Designing a minibinder against the RsbRA N-terminal domain

The starting design was a 64-residue helical minibinder against an RsbS co-antagonist protein RsbRA N-terminal domain-containing protein from Bacillaceae. All structures and binding effects described here were computed, not measured in a laboratory.

Target sequence: MIQTMIQGAVEGKTRIKCEWKNELAKRGESEFSLYLIQAEKNEQIFEILFSYFTDFQKKRTDDLEAFLSQLLNNGCPAVFLNMTIQSFRNAIAAVILDESIFAIDIHAFYTTLNEWLDAVVNLIAHLSEQKDRQEDFQ

Starting design: SATPAALAASFTDLDQLRDDLGFSKRRLAKVENSPRANTPKGEEIKAYFREFIAASERKLRENS

Modelled complex:
């Protein structure tokens, strides 16, 4: 099941990226959505998120943590990052379900995606707390 | 838990919820139009999306 999801994501990577960019563009009224799209940050974010998703069983967060910290320190609100991560999850689901909905256990599929989402959201919350403590110290 | 209703309830951004609602409606329609719509697997998938859609529409009404 999880190996089937990862293989589907790898085969559909370009479609997932396009779908994710379309989701971000729908929110182009937000200043941060436009920033991510226009500043080519979305390529870097996508590659880091995609690698974390395909390597999720390894539970390595170093590149993701460093990149999210950089965005938060540059003033990106945590709620906007959470929105971006949820849009990424939806892009994966759209592409994989278009190709595999009858071959996949829908409950297990969304359980796995939501575990991935929760891990990233919890990491963002943790980094936001670290930033707040550092600013208080200064 | 990964229940569709719990997922809908977890949204804090209603624009994101509207997007997920749209995705779910498109996936439900695709399954409904499939030759496999009425298999046990098809019924399971439809039930999953119908529950999410119902919960999402309720939340959007309550917060409109």
């Amino acid at each position: 099941m999880i190996q089937t999801m990862i293989q589907g994501a790898v085969e559909g990577k370009t479609r997932i990226k396009c779908e994710w960019k379309n989701e971000l563009a729908k929110r182009g009224e937000s200043e941060f959505s436009l920033y991510l799209i226009q500043a080519e940050k979305n390529e870097q974010i996508f590659e880091i998120l995609f690698s974390y998703f395909t390597d999720f069983q390894k539970k390595r967060t170093d590149d993701l943590e460093a990149f999210l910290s950089q965005l938060l320190n540059n003033g990106c609100p945590a709620v906007f990052l959470n929105m971006t991560i949820q849009s990424f999850r939806n892009a994966i689901a759209a592409v994989i379900l278009d190709e595999s909905i009858f071959a996949i256990d829908i409950h297990a599929f969304y359980t796995t995606l939501n575990e991935w989402l929760d891990a990233v959201v919890n990491l963002i919350a943790h980094l936001s707390e670290q930033k707040d403590r550092q600013e208080d110290f200064q | 838990s990964a229940t569709p209703a719990a997922l809908a309830a977890s949204f804090t951004d209603l624009d994101q919820l509207r997007d997920d609602l749209g995705f779910s409606k498109r996936r439900l329609a695709k399954v409904e139009n499939s030759p496999r719509a009425n298999t046990p697997k098809g019924e399971e998938i439809k039930a999953y999306f119908r529950e999410f859609i119902a919960a999402s529409e309720r939340k959007l009404r309550e917060n409109s």

The binder's second helix lay along the target, with D19, D20 and K30 forming salt bridges to target R27, R89 and D98, and F23 resting on target N90 and A94. Binder V31, S34, R36, K41 and I45 surrounded F102 in a target loop. From the third helix, Y48 and F49 leaned on target I106 and Y110. Replacements below always refer to the binder, and each round began from the best design so far.

Round 1. For the L7I+D13E variant, the predicted strength of binding persisted. L7, in the first helix, had only grazed target N114, and isoleucine made no lasting contact. Loop position 13 reached the target with neither acid. With so little contact to lose, the starting design stayed in place.

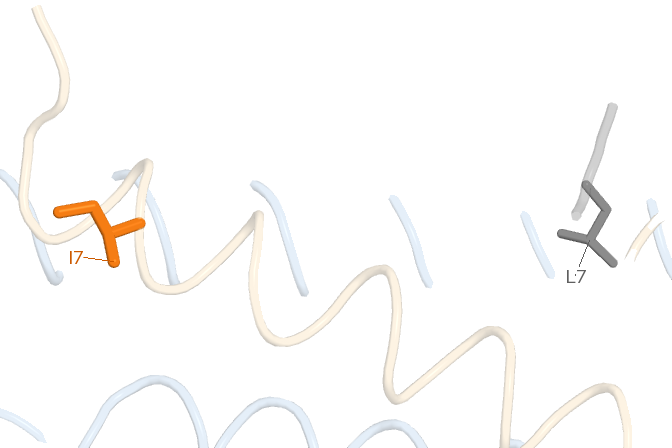
L7I, with the old binder overlaid and no target residue close enough to draw; close-ups show old side chains in gray, new ones in orange and target residues in blue. The close-ups each come from a single predicted structure, whose polar contacts are dashed; the discussion ignores those that don't recur across predictions.

Round 2. Introducing R36K+K41L lowered the binder's predicted affinity. Both original residues had rested on target F102, and K41 had also hydrogen-bonded to the backbone of target I104. Leucine's side chain cannot donate such a bond, which may have mattered, but the variant could not be placed reliably enough to tell.

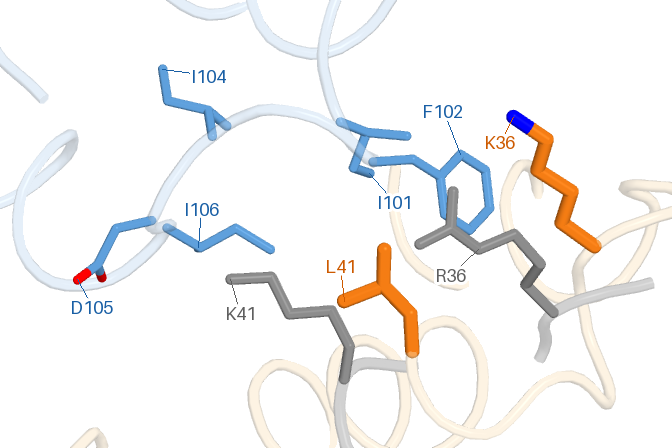
K41L and R36K near target I101, F102, I104, D105 and I106.

Round 3. Q16N+I45V was predicted to be neutral for binding. The shorter amide at 16 stayed against target Q86 and added a hydrogen bond to it. Valine at 45 kept target I101 but no longer reached F102. Gain and loss may have cancelled, and neither replacement was kept.

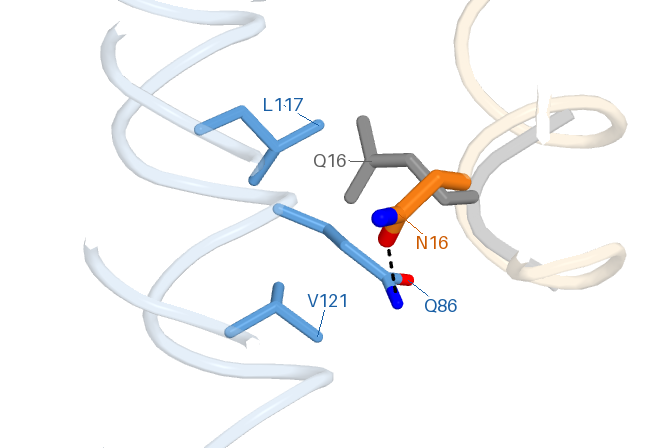
Q16N beside target Q86, L117 and V121, with the old binder overlaid.

Round 4. With L7E+I45N, modelled binding held about level. E7 hydrogen-bonded to target N114, while N45 exchanged packing on target I101 and F102 for a hydrogen bond to the I101 backbone and contact with I106. Nearby, binder R27 gained target I101 and Y110 as F49 lost Y110. New polar contacts seemingly offset the lost packing, and the starting design remained the best so far.

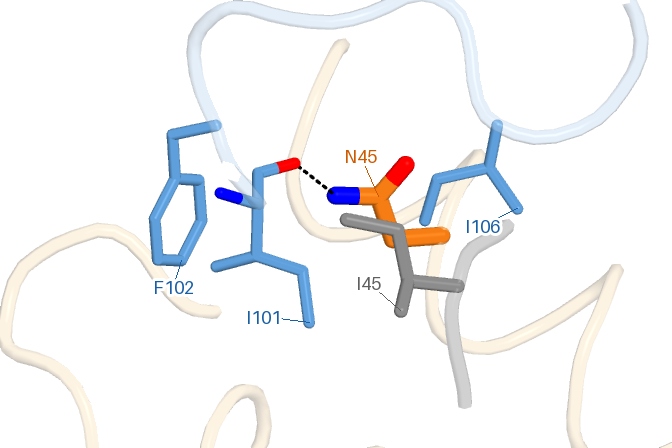
I45N among target I101, F102 and I106.

Round 5. Introducing F23Q+R36E greatly raised the predicted affinity. Q23 gave up the phenylalanine's packing on target N90 and A94, while E36 still lay against target F102. Binder R26 took over from K30 as the salt-bridge partner of target D98, and binder R27 hydrogen-bonded to target Y110. Removing a bulky ring may have let the second helix settle, or the acid may have suited this acid-rich target's local surroundings in some way the contacts did not reveal. The pair was carried forward, with neither separately credited.

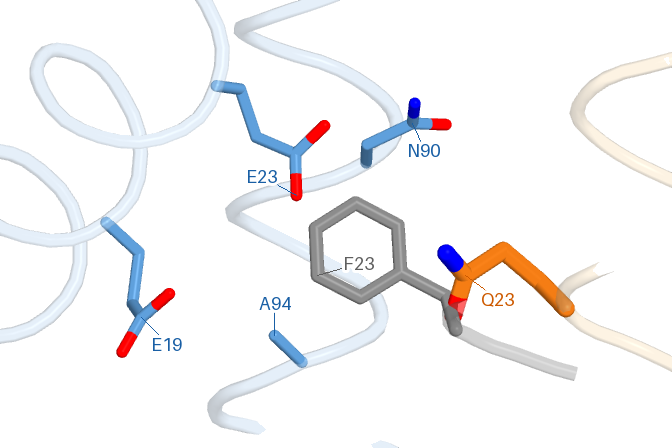
F23Q with target E19, E23, N90 and A94.

Round 6. L7F+Y48F was predicted to be detrimental to binding. F7 added target R89 to the leucine's partners, Y110 and N114, and F48 retained target I106, H107 and Y110. However, binder R27 lost its hydrogen bond to Y110. The larger residue at 7 or the missing hydroxyl at 48 may have shifted the fit.

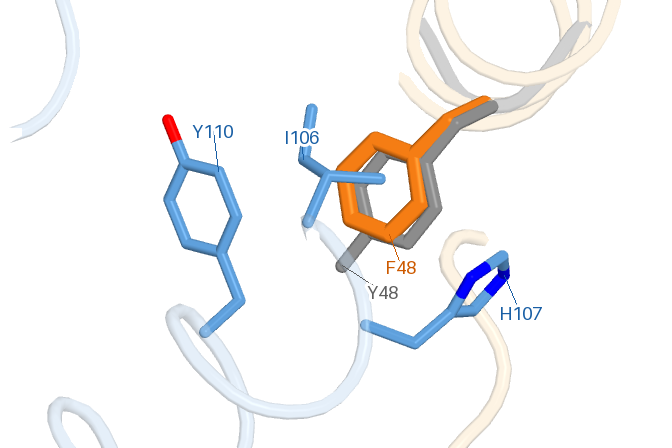
Y48F against target I106, H107 and Y110.

Round 7. For T3E+Q16E+S56V, the computed strength of binding shrank. E16 stayed on target Q86 and formed a salt bridge with target R27, a sensible charge match. E3 lost a faint contact with target H107, and position 56 remained away from the interface. Binder R27 again let go of target Y110, but the contacts singled out no clear cause.

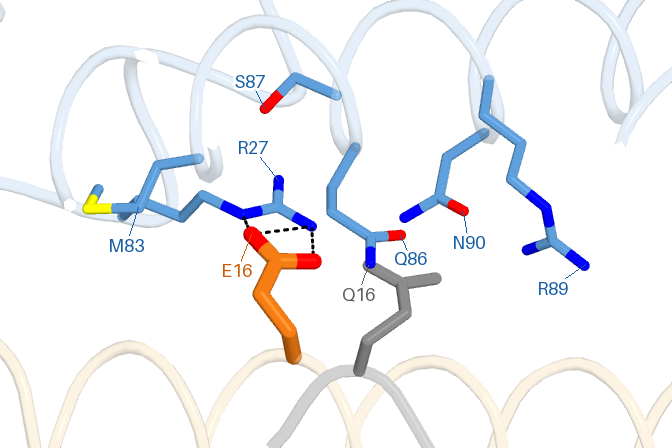
Q16E near target R27, Q86, R89 and N90.

Round 8. Introducing A2F+R27Y reduced the expected affinity. Position 2 kept its backbone hydrogen bond to target H107. Tyrosine at 27 packed on target L97, D98 and I101 and hydrogen-bonded to D98 and the A94 backbone, but lacked the arginine's salt bridge to D98 and bond to Y110. Binder K30 also replaced R26 at D98. That acid may be better served by arginines than by wider packing.

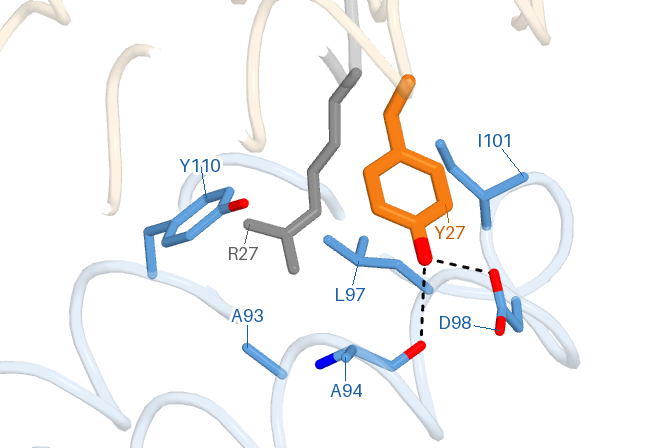
R27Y beside target A94, L97, D98, I101 and Y110.

Round 9. D20N+E36L was predicted to hinder binding. Neutral N20 traded the salt bridge with target R89 for a hydrogen bond to N90, while L36 still touched target F102. Binder S10 and F11 engaged R89 instead, but D19 lost target N90, and binder R27 and F49 lost Y110. The charge pair at 20 may have helped align the helix.

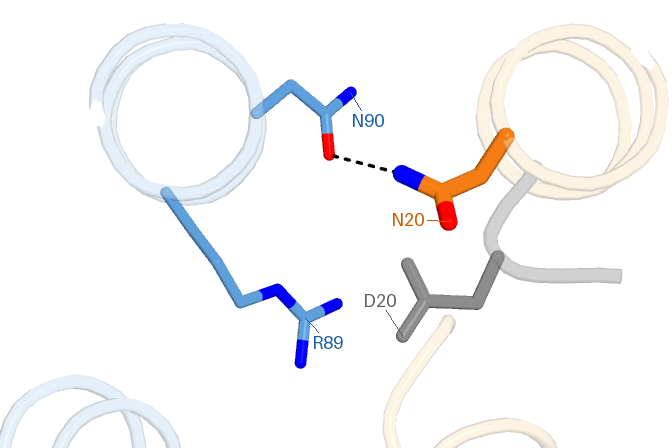
D20N with target R89 and N90.

Round 10. For P4L+Q16L+G42E, predicted binding weakened sharply. Originally, P4 had brushed target H107, Q16 had rested on Q86, and G42 had just reached F102. The variant had no dependable pose, so any explanation is tentative: leucine offers a polar patch no hydrogen bonds, and glutamate might crowd the space that glycine left beside F102.

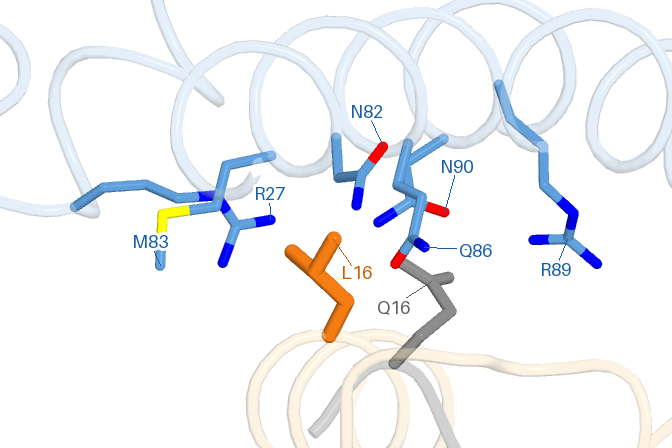
Q16L near target R27, Q86, R89 and N90.

Round 11. Introducing D20G+K30R+S34N greatly lowered the modelled affinity. G20 lost the salt bridge to target R89, and glycine also tends to loosen helices. N34 stayed on target F102. R30 formed a salt bridge with target D98, but binder R26 lost its own, and hydrogen bonds to target N90 and Y110 disappeared. The new bridge thus seemed an exchange rather than an addition.

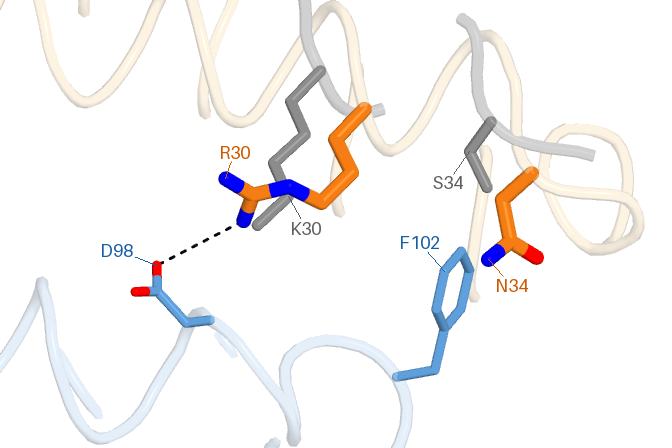
S34N and K30R with target D98 and F102.

Round 12. S1W+R26K was predicted to be unfavorable for binding. Tryptophan turned a glancing terminal contact into packing on target T111, N114 and E115, with a backbone hydrogen bond to H107. Binder K26 kept the positive charge but lost the salt bridge to target D98, perhaps because lysine lacks arginine's reach and broad hydrogen-bonding group.

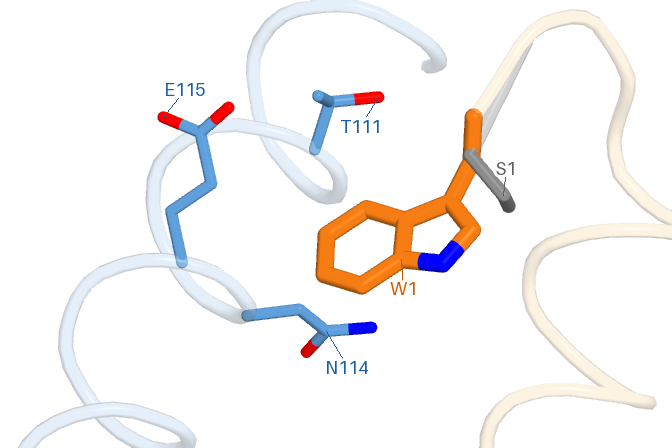
S1W beside target T111, N114 and E115.

Round 13. With D20E+R27K+K41G, the computed strength of binding fell steeply. The original residues had held target R89, the L97/D98/Y110 patch and the F102 loop, respectively. No trustworthy pose emerged. Although the replacements at 20 and 27 conserved charge, they altered side-chain geometry, and glycine removed the side chain at 41 altogether. Any of these could have contributed.

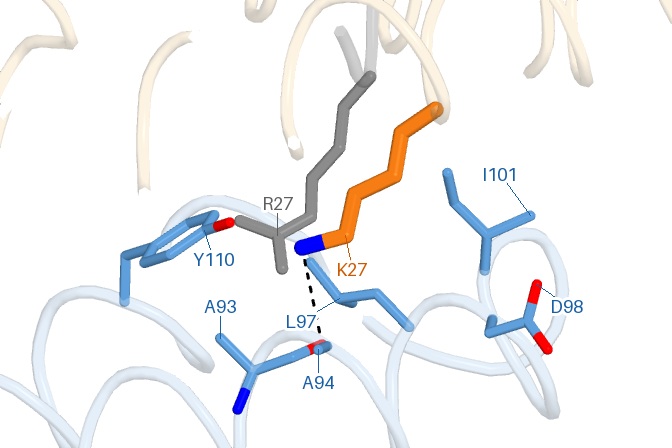
R27K near target L97, D98, I101 and Y110.

Round 14. Introducing S1Y+P4V+K41A lowered the predicted affinity. Y1 packed on target T111 and hydrogen-bonded to D118 and, through its backbone, H107. Like the proline, V4 only skimmed H107. A41 scarcely reached target F102 and lost the bond to the I104 backbone, a loss that the new terminal contacts apparently could not repay.

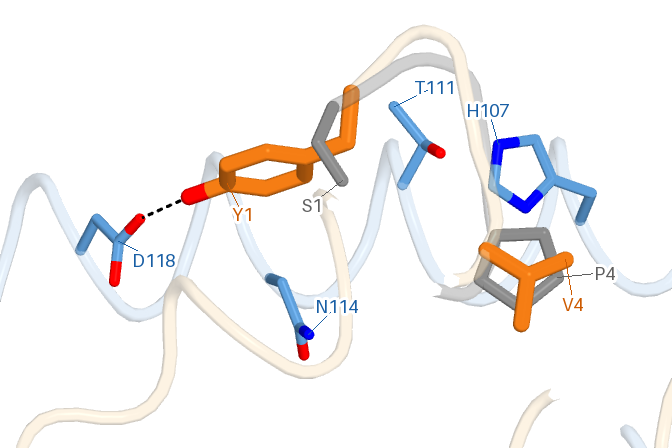
S1Y and P4V with target H107, T111, N114 and D118.

Round 15. A2L+F11Y+F49Q was predicted to harm binding. L2 moved from target H107 to Y110, T111 and N114, and Y11 rested more fully on target R89. Polar Q49, however, gave up most of the phenylalanine's packing on target I101, I106 and Y110. Binder R26 and R27 both lost their salt bridges to target D98, suggesting that the ring had supported the neighboring interface too.

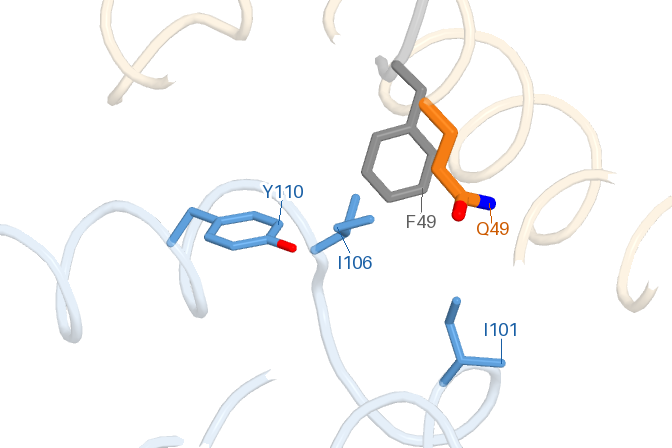
F49Q facing target I101, I106 and Y110.

Round 16. For D13N+Q16R+E36A, the expected strength of binding declined. N13 lost the hydrogen bond that D13 made to target Q86 in the best design so far. R16 packed on target Q86 and L117 but brought positive charge near target R27 and R89, which may have been unfavorable. A36 still touched target F102.

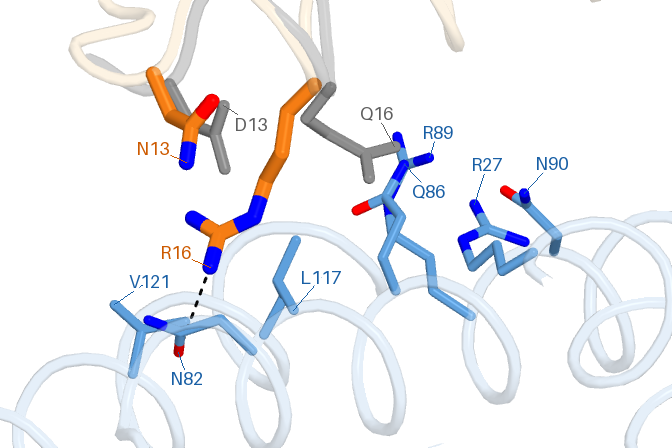
Q16R and D13N near target R27, Q86, R89 and L117.

Round 17. Introducing S1D+K41E+Y48I cut the predicted affinity severely. S1 had made only light contact, but K41 had gripped the target's F102 loop and Y48 had covered target I106, H107 and Y110. The pose became too uncertain to read. Glutamate cannot donate lysine's hydrogen bond, and isoleucine lacks tyrosine's broad face, so both contact areas plausibly suffered.

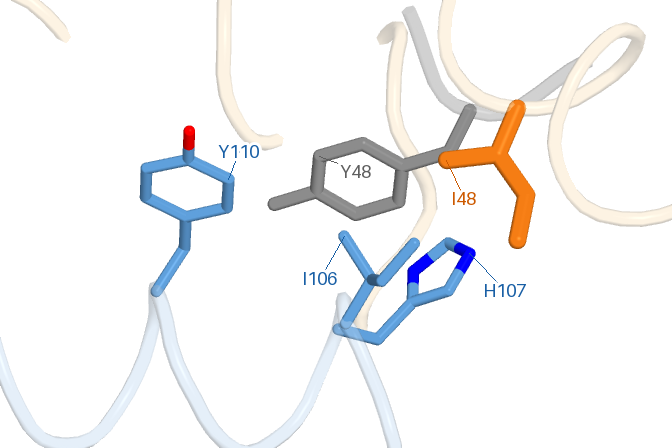
Y48I beside target I106, H107 and Y110.

Round 18. L7M+R26H was predicted to work against binding. M7 kept target Y110 and exchanged N114 for T111. Histidine at 26, shorter than arginine and mostly uncharged, lost the salt bridge to target D98. As with lysine in round 12, that loss offered the likeliest explanation.

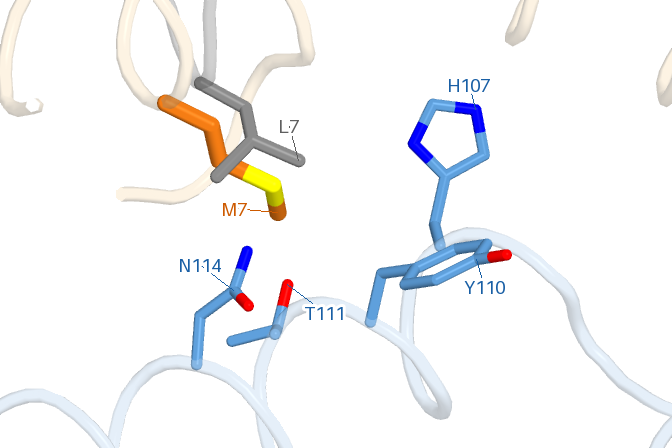
L7M with target H107, Y110, T111 and N114.

Round 19. For T12S+Q16E+E44I, the predicted strength of binding grew, and the variant became the best design so far. Position 12 stayed off the target, E16 again paired with target R27 while resting on Q86, and I44 lightly touched target I106 and H107. Binder D19 gained a salt bridge to target K26, and K41 a hydrogen bond to the F102 backbone. Binder R27 lost its bond to target Y110, which was therefore apparently dispensable. Since Q16E also appeared in the weaker round 7 variant, it could not be credited alone.

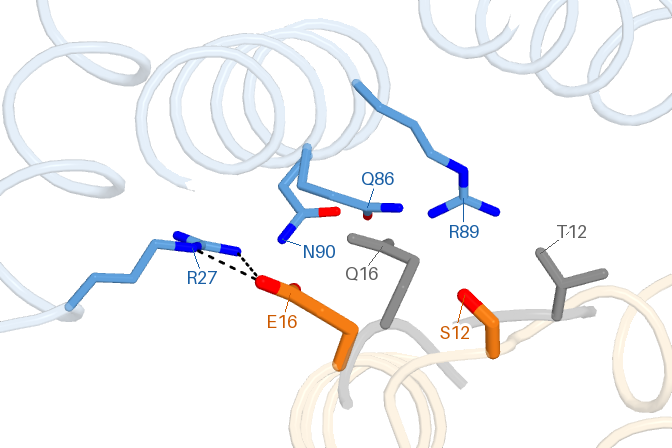
Q16E and T12S near target R27, Q86, R89 and N90.

The round 19 design was the best overall. It carried T12S+Q16E+F23Q+R36E+E44I, had a confidently modelled interface, and was predicted to bind far better than the starting design.

Final design: SATPAALAASFSDLDELRDDLGQSKRRLAKVENSPEANTPKGEIIKAYFREFIAASERKLRENS

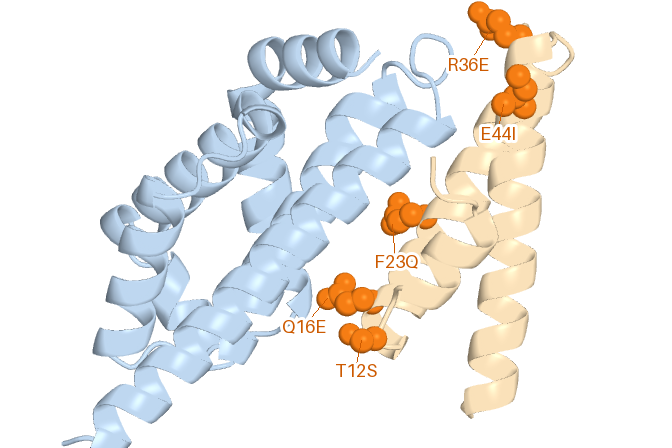
The final complex, with the target in pale blue, the binder in pale orange and side chains that differ from the start as orange spheres.

Because the replacements came in groups, the preferences at single positions are inferences. Along the second helix, the predictions favor matched charges: acids at binder 16, 19 and 20 facing target R27, K26 and R89, and arginines at 26 and 27 facing target D98. Around target F102, they favor lysine at 41, which both packs and bonds to the loop backbone. They also favor keeping Y48 and F49 as aromatic cover for target I101, I106, H107 and Y110, with a more tolerant position 45 alongside. Glutamine at 23 and glutamate at 36 were favored as a pair.

The predictions argue against removing the charge at 20, replacing K41 or either arginine, even conservatively, and giving up the rings at 48 and 49. Larger residues at the binder's N-terminus added contacts, but never rescued a design that had lost one of these central interactions.